Side-chain changes at the interface of a nanobody with TsaE

A leucine at the end of a helix lay in the middle of the site examined here, with an aspartate in the loop just beyond it and strands alongside. The target was the tRNA threonylcarbamoyladenosine biosynthesis protein TsaE from Verrucomicrobiota, and the binder was a nanobody (VHH).

Target sequence: MISLGAEVGRLLGLGDVVSLEGPLGAGKTQFSKGLAVGLESHAEVSSPTFALVHEYDGGRVPVAHFDFYRLESADELLTTGYDDNVAEGVTIVEWGNKFPEVLPASALRFVFEVVDPSTRVVRLVS

Starting nanobody: EVQLVESGGGLVQPGGSLRLSCAASGRTSIIPRMGWFRQAPGQEREFVALIRAISGGTDYSDSAKGRFTISRDNAKNTVYLQMNSLKPEDTGVYFCAALVTDGTIYIYWGQGTQVTVSS

This is the structural model for those sequences.
């Protein structure tokens, strides 16, 4: 997951939103680590499930990493600076399918599947 | 399945211009994203520019802004890098990259073209 995320991250830029959709343990956070590497960030990447958002600086563009899992409504994003982060850098959204209405039409949607205990698959659906 | 072939590199004096081309071949439709990277001897490969096929949106590195222009010809699946006001610091091998998908994600790289800026 990390190496594939790094290749994808090399071709991301300002205003790109990446939605990561799939079950727990399917590789979303590992792919996010890759995305940050491909954007030339050296930040420590971890799941923001409890923090709601992590910000990664030091690369060629600011990166914001959101997790929608614990949100009860899209309105909770108003206090996080989500709209500003989308405009000002690359935004990674775990569980982005939970509130598809907050994703721009141009968002890259990655769907993750667990095939067996040792195999994960990711597809780009948009 | 997709092959990328760069051309247009060469030797140029400081302040000069070059136009790089990257032709994509294979049985693919419009490639959603293409970009340029460069690598100087002893350094990491670094981002230069990218272009999005659908929106036409572009991004540039800080060193490329105002001097380089990325563009594409969708009919030919070809991307260009117009490089103006070239500096010795721009010397390196320039690589084309493409994101391709048919449900599975593939990243393709060209072999590179040498750009040398020296007096």
């Amino acid at each position: 997951m990390i190496s594939l995320g790094a290749e994808v991250g090399r071709l991301l830029g300002l205003g790109d939103v990446v939605s990561l959709e799939g079950p727990l343990g399917a590789g979303k956070t590992q792919f996010s680590k890759g995305l940050a590497v491909g954007l030339e960030s050296h930040a420590e990447v971890s799941s923001p499930t409890f923090a709601l958002v992590h910000e990664y600086d030091g690369g060629r563009v600011p990166v914001a990493h959101f997790d929608f899992y614990r949100l009860e409504s899209a309105d909770e994003l108003l206090t996080t600076g989500y709209d500003d982060n989308v405009a000002e850098g690359v935004t990674i959204v775990e569980w982005g399918n939970k509130f598809p209405e907050v994703l721009p039409a141009s968002a890259l949607r990655f769907v993750f599947e667990v095939v067996d205990p040792s195999t994960r698959v990711v597809r780009l659906v948009s | 399945e997709v092959q990328l072939v760069e051309s247009g590199g060469g030797l140029v004096q400081p302040g000069g211009s070059l136009r790089l081309s990257c032709a994509a071949s294979g049985r693919t439709s419009i490639i959603p994203r293409m970009g340029w990277f460069r690598q100087a001897p002893g350094q990491e490969r670094e981002f230069v520019a990218l272009i999005r096929a659908i929106s036409g949106g572009t991004d540039y590195s800080d060193s490329a802004k105002g001097r380089f222009t990325i563009s594409r010809d969708n009919a030919k699946n070809t991307v260009y890098l117009q490089m103006n006001s070239l500096k010795p610091e721009d010397t390196g091998v320039y690589f084309c990259a493409a994101l391709v998908t048919d449900g599975t994600i593939y990243i393709y790289w060209g072999q590179g073209t040498q750009v040398t800026v020296s007096s």

All structures and binding effects were computed and await experimental confirmation. Numbering is sequential along each chain, and residues belong to the nanobody unless marked as the target's. Initially, CDR1 and CDR2 faced target L11 through D16, CDR3 lay across the helix and strands, and framework F37, F47 and W109 covered a patch formed by target R10, L11 and R60.

The first candidate carried R33K in CDR1, where arginine formed a salt bridge with target D16 and a hydrogen bond to the backbone of target L11. Predicted affinity was severely compromised. No reliable binding mode emerged. Since lysine kept the charge, the reach and hydrogen-bonding geometry of the guanidinium group probably mattered.

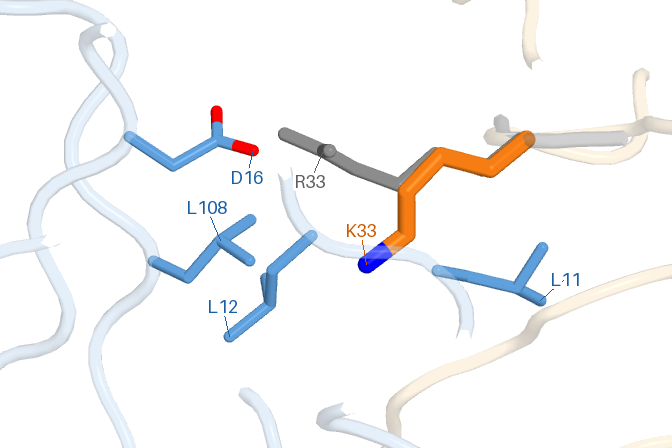
R33K overlaid on the earlier pose, with the old side chain gray, the new one orange, and target L11, L12, D16 and L108 blue. Here and below, any dashes link polar atoms that lie close in one sampled model; the description keeps to bonds found in a majority of the models.

G57R changed a CDR2 glycine that had no persistent target contact. With it in place, predicted binding rose. R57 hydrogen-bonded to the backbone of target L14, and G103 gained a main-chain hydrogen bond with target L124. The long side chain apparently bridged a gap that glycine could not. This became the best design so far.

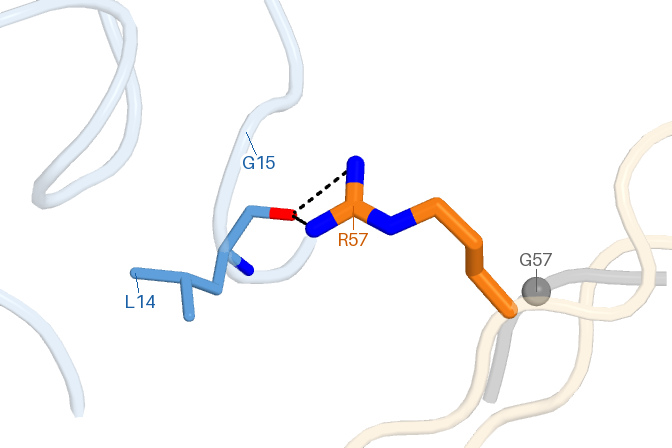
G57R with target L14 and G15.

T101S removed a methyl group from a CDR3 residue resting on target L124. All told, the variant was predicted to bind about as strongly as before. S101 kept that contact and added a hydrogen bond to the same residue's backbone, suggesting that the methyl was dispensable. The change was not kept.

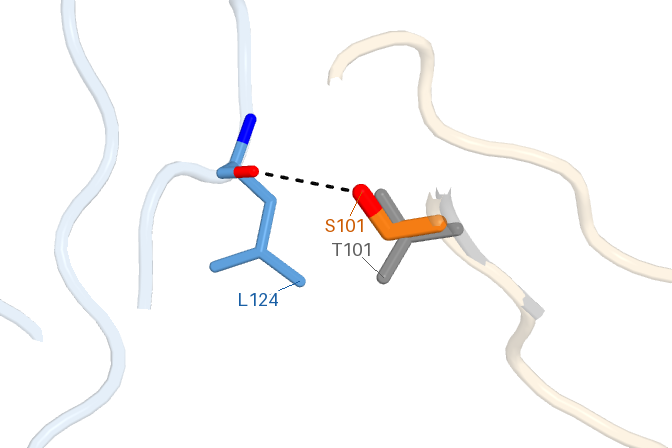
T101S with target L124.

I105T altered a CDR3 isoleucine nestled against target L4, F110 and L124. Set against the best design so far, its computed binding was far inferior. The nanobody could not be placed with confidence, possibly because a hydroxyl group was costly to bury in this hydrophobic patch.

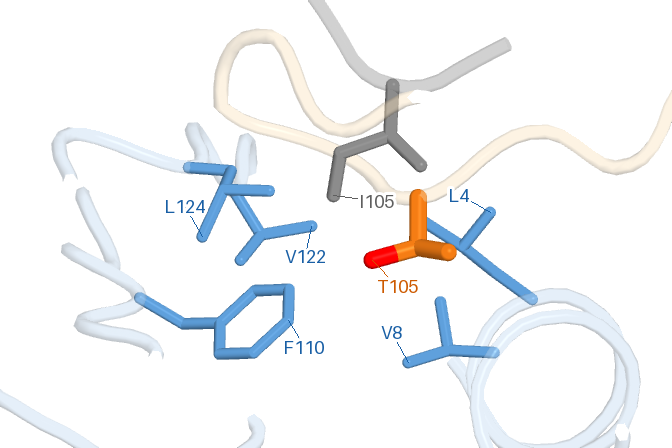
I105T overlaid on the earlier pose, with target L4, V8, F110, V122 and L124.

T104L+I105A+I107V changed that isoleucine together with T104, which had no lasting contact, and I107, which touched target E7. The combination was predicted to be beneficial for binding. L104 lay against target V121 and R123, A105 touched target F110 and made a main-chain hydrogen bond with target V122, and V107 met target E7, V8 and L11. L99 and the T101 hydroxyl engaged target L124 and R33 reached target L108, while F47 lost a backbone hydrogen bond to target E40. Smaller nonpolar side chains may have let CDR3 settle against the strand, although no change was isolated. All three were carried forward.

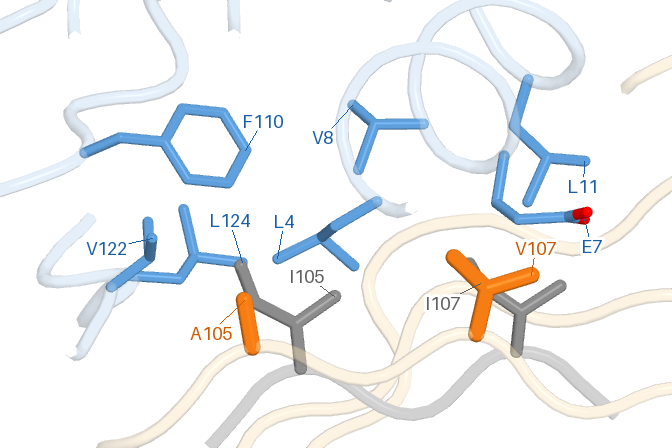
I105A and I107V with target L4, E7, V8, L11, F110, V122 and L124.

L99V+A105L+V107W shortened the leucine on target L124 and enlarged the residues facing target F110 and the helix. The modelled grip was much looser than before. No dependable complex was obtained. Bulk at 105 and 107 may have pushed CDR3 away, though the shorter residue 99 could also have contributed.

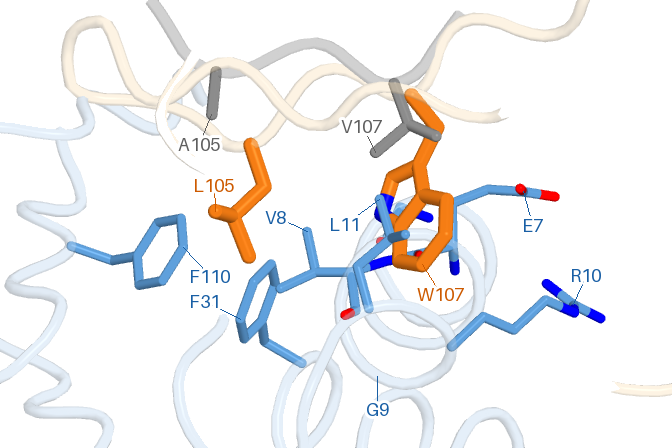
V107W and A105L overlaid on the earlier pose, with target residues including L4, E7, V8, L11 and F110.

In P32D+R52K+L104Y+V107P, the original P32 grazed target L124, R52 bonded to target L14 and D16, L104 lay on target V121 and R123, and V107 faced the helix. Predicted affinity was compromised. K52 and P107 preserved their predecessors' contacts, D32 grazed target L108, and Y104 kept only target V121. T101 lost its hydrogen bond to target L124 as D102 gained one. These mixed shifts did not identify a cause.

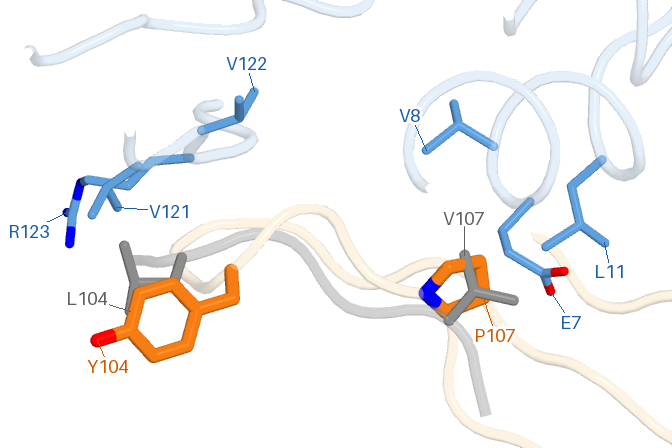
V107P and L104Y with target E7, V8, L11 and V121 to R123.

R33K+D59S+L99N replaced the arginine paired with target D16, the leucine on target L124, and a CDR2 aspartate that touched target G13 and hydrogen-bonded to the backbone of target L14. With these in place, predicted binding fell sharply. The model gave no trustworthy arrangement. R33K had done the same alone, so the effects of the other changes could not be judged.

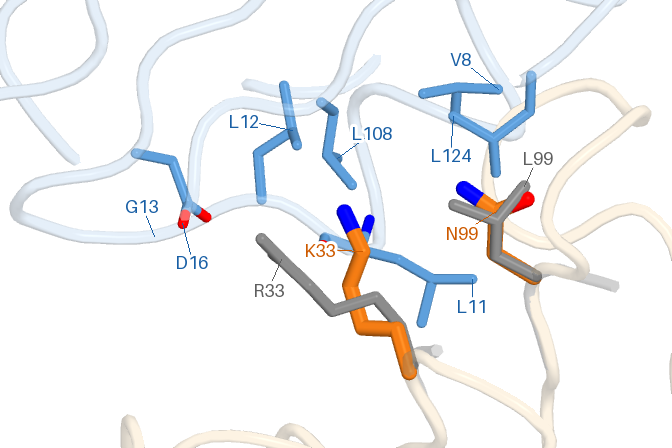
R33K and L99N overlaid on the earlier pose, with target residues including V8, L11, D16 and L124.

D59M+A98W+G103Q changed the same aspartate, an alanine marginally touching target L11, and the glycine whose backbone bonded to target L124. All told, the variant was expected to bind far more weakly. Its position on the target was uncertain. Methionine could not replace the carboxylate's hydrogen bond, and the larger residues may have distorted CDR3.

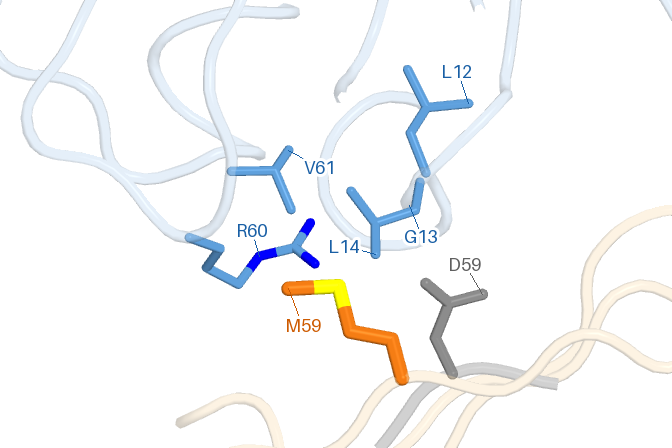
D59M with target L12, G13, L14, R60 and V61.

R33D+L50Y+L99F reversed the charge facing target D16 and put rings in place of L50, which sat on target L11 and L12, and L99, on target L124. Compared with the best design so far, its computed binding was far inferior. No convincing bound structure resulted. Repulsion between the aspartates was a likely contributor, as was crowding by the rings.

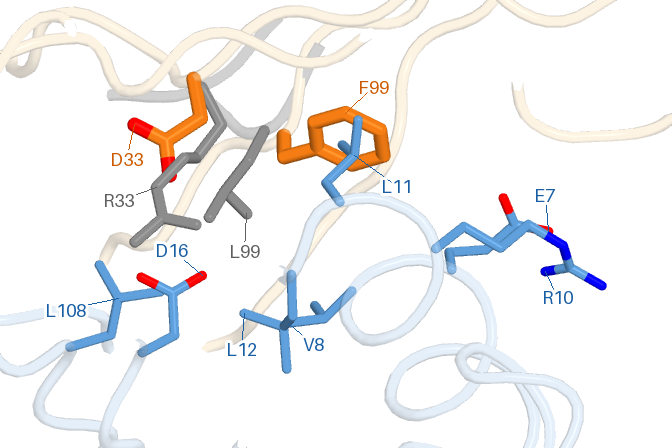
L99F and R33D overlaid on the earlier pose, with target residues including V8, L11, D16 and L108.

L50T alone altered the CDR2 leucine on target L11 and L12. It was predicted to be highly detrimental to binding. T50 reached only target L11, and the hydrogen bonds from R33 to target L11 and from G103 to target L124 disappeared. New contacts elsewhere, with target V8, G13 and V122, did not compensate. The shorter, polar residue probably left the hydrophobic centre underfilled.

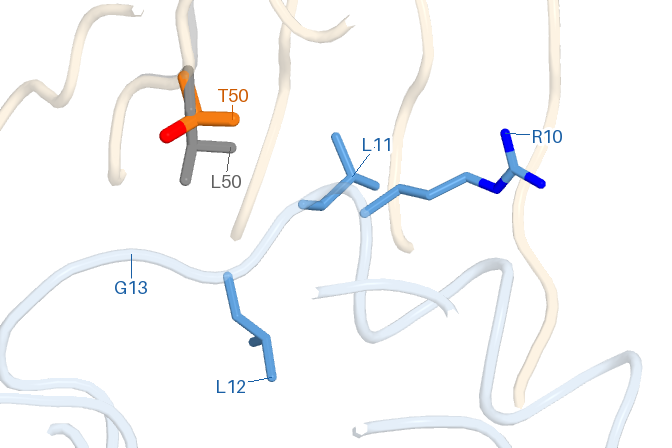
L50T with target R10, L11, L12 and G13.

R52V+A98G+L99I+L104F changed the arginine bonded to target L14 and D16, the alanine near target L11, and the leucines on target V121, R123 and L124. The predicted grip was much looser than before. V52 made no lasting contact and T101 lost its hydrogen bond, although R57 now paired with target D16. I99 added target V8 and L11, while G98 and F104 kept the earlier contacts. Losing R52 was a plausible cause, but it was not isolated.

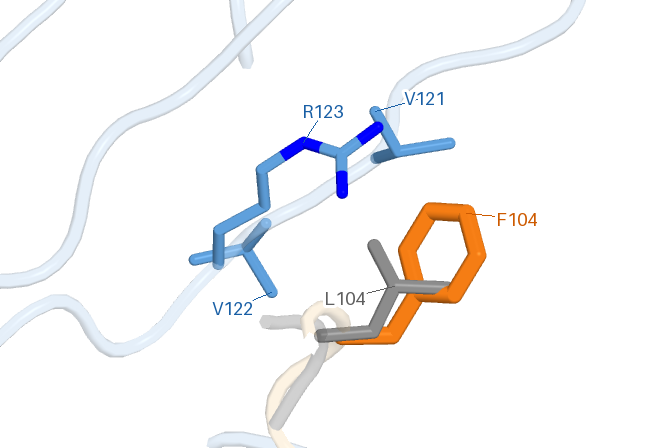
L104F with target V121, V122 and R123.

G35S+L50Q+L99G+L104V replaced a CDR1 glycine that skimmed target L11, along with the leucines covering target L11, L12, V121, R123 and L124. Computed affinity was severely compromised. The complex was poorly defined, presumably because so much nonpolar surface was removed at once.

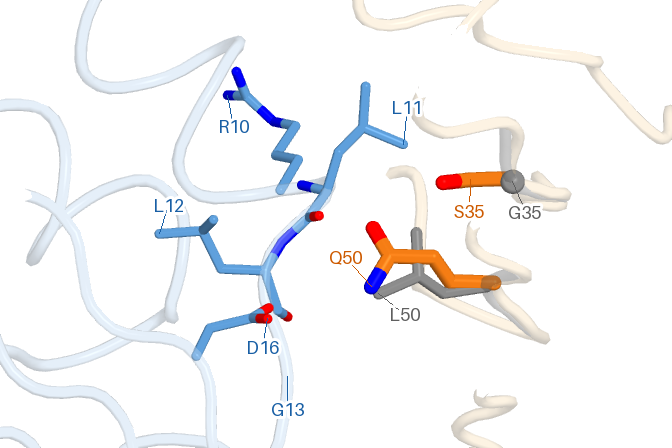
L50Q and G35S overlaid on the earlier pose, with target R10 to G13 and D16.

L50M+R57M+A98G+G103V changed the leucine and alanine by target L11, the arginine bonded to target L14, and the glycine bonded to target L124. With these in place, modelled binding fell steeply. M50 and G98 retained the old contacts, but M57 disengaged and V103 only brushed target R123. Hydrogen bonds from positions 57, 101 and 103 were lost, which may explain the decline.

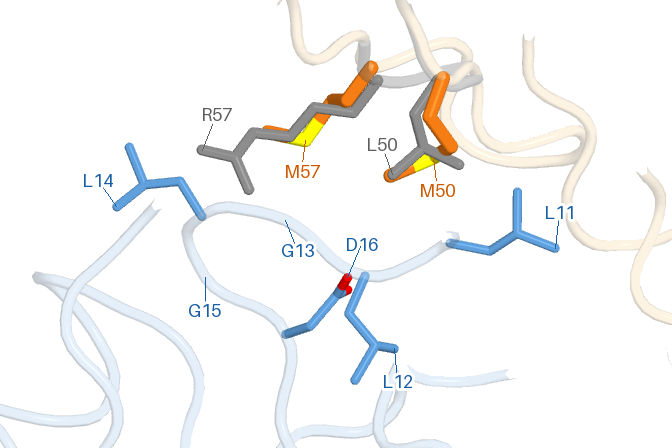
L50M and R57M with target L11 through D16.

R33V+T101I+G103M put nonpolar residues in place of the arginine bonded to target L11 and D16 and the CDR3 residues bonded to target L124. All told, the variant was predicted to bind far more weakly. V33 and I101 still touched target L11 and L124, respectively, without the polar bonds, while M103 grazed target R123 and L104 left the strand. R57 picked up target D16, but this apparently could not offset the losses.

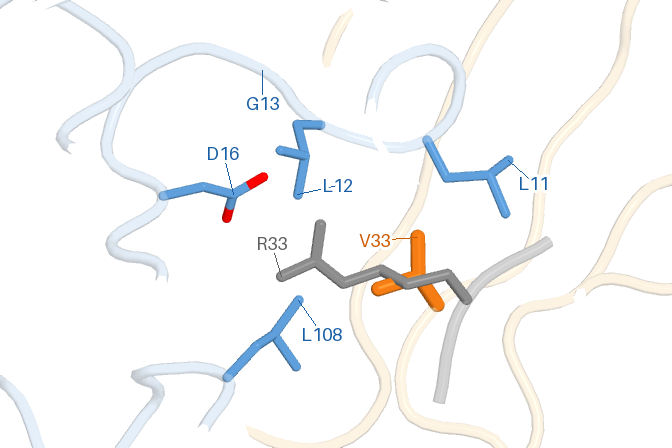
R33V with target L11, L12, G13, D16 and L108.

P32K+R33Y+L50A+L104T altered the proline near target L124, the arginine and leucine around target L11, and the leucine on target V121 and R123. Against the best design so far, its predicted binding was far inferior. No credible placement was found, in keeping with the earlier single changes at 33 and 50.

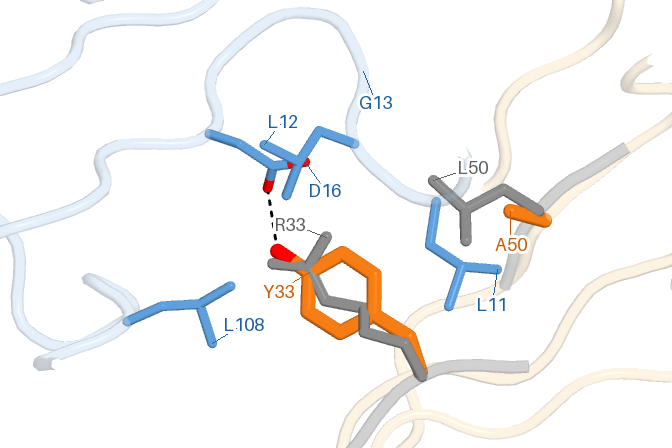
R33Y and L50A with target L11, L12, G13, D16 and L108.

L50F introduced a larger hydrophobic residue where leucine met target L11 and L12. It was predicted to be highly detrimental to binding. F50 kept both contacts and added target G13, and R33 also came to rest on target L11, so the contacts did not explain the result. The rigid ring may have fitted this space poorly.

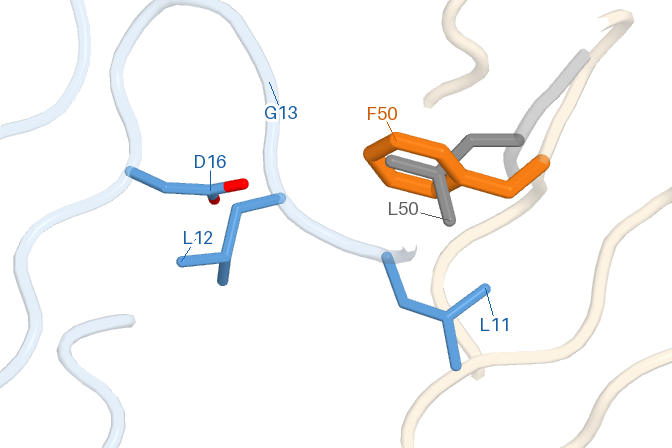
L50F with target L11, L12, G13 and D16.

In P32V+M34V+L104P+Y106K, the original P32 and M34 lightly touched target L124 and L11, respectively, L104 lay on target V121 and R123, and Y106 had no steady partner. The predicted grip was tighter than before. V32 and V34 remained peripheral, P104 only skimmed target V122 and R123, and K106 stayed free. Elsewhere, D102 gained a main-chain hydrogen bond with target L124, L99 reached target V8, and R33 shifted its packing from target L108 to L11. The benefit was probably indirect, perhaps through loop shape, and could not be assigned to one change. All four were kept.

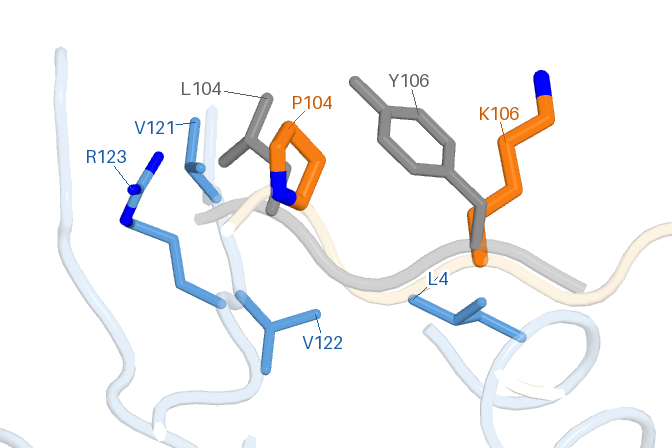
L104P and Y106K with target L4, V121, V122 and R123.

The best design overall was therefore P32V+M34V+G57R+T104P+I105A+Y106K+I107V, which was predicted to bind far better than the starting nanobody.

Final nanobody: EVQLVESGGGLVQPGGSLRLSCAASGRTSIIVRVGWFRQAPGQEREFVALIRAISGRTDYSDSAKGRFTISRDNAKNTVYLQMNSLKPEDTGVYFCAALVTDGPAKVYWGQGTQVTVSS

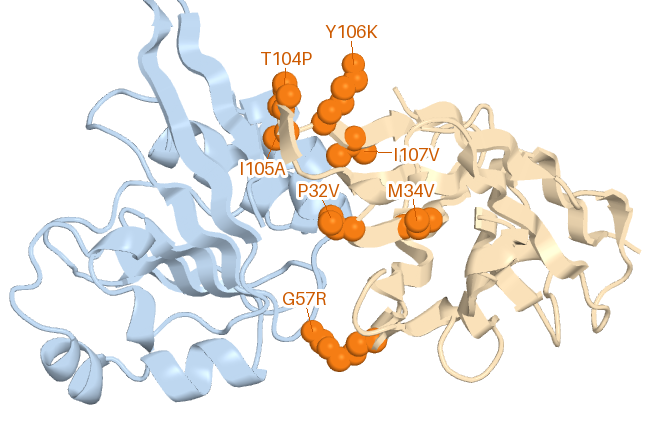
The final complex, with the target pale blue, the nanobody pale orange and side chains that differ from the start as orange spheres.

Around target L11 and D16, the predictions favored arginine at 33 and leucine at 50. Even lysine at 33, or threonine or phenylalanine at 50, was very costly alone. The loop around target L14 was best met by polar side chains: R57 helped by itself, while support for R52 and D59 came only from combined changes. Framework F37, F47 and W109 supplied aromatic packing but were never varied.

Along the strand bearing target V122 and L124, the predictions favored a close-lying CDR3 that hydrogen-bonded through its backbone at 102, 103 and 105. That arrangement went with leucine at 99, a small hydroxyl residue at 101, glycine at 103, and compact nonpolar residues at 105 and 107, although most of this evidence came from combinations. Side-chain packing at 104 appeared dispensable. The predictions argued against a polar residue at 105, added bulk at 103, 105 and 107, and trading the interface's hydrogen bonds and salt bridges for hydrophobic contact.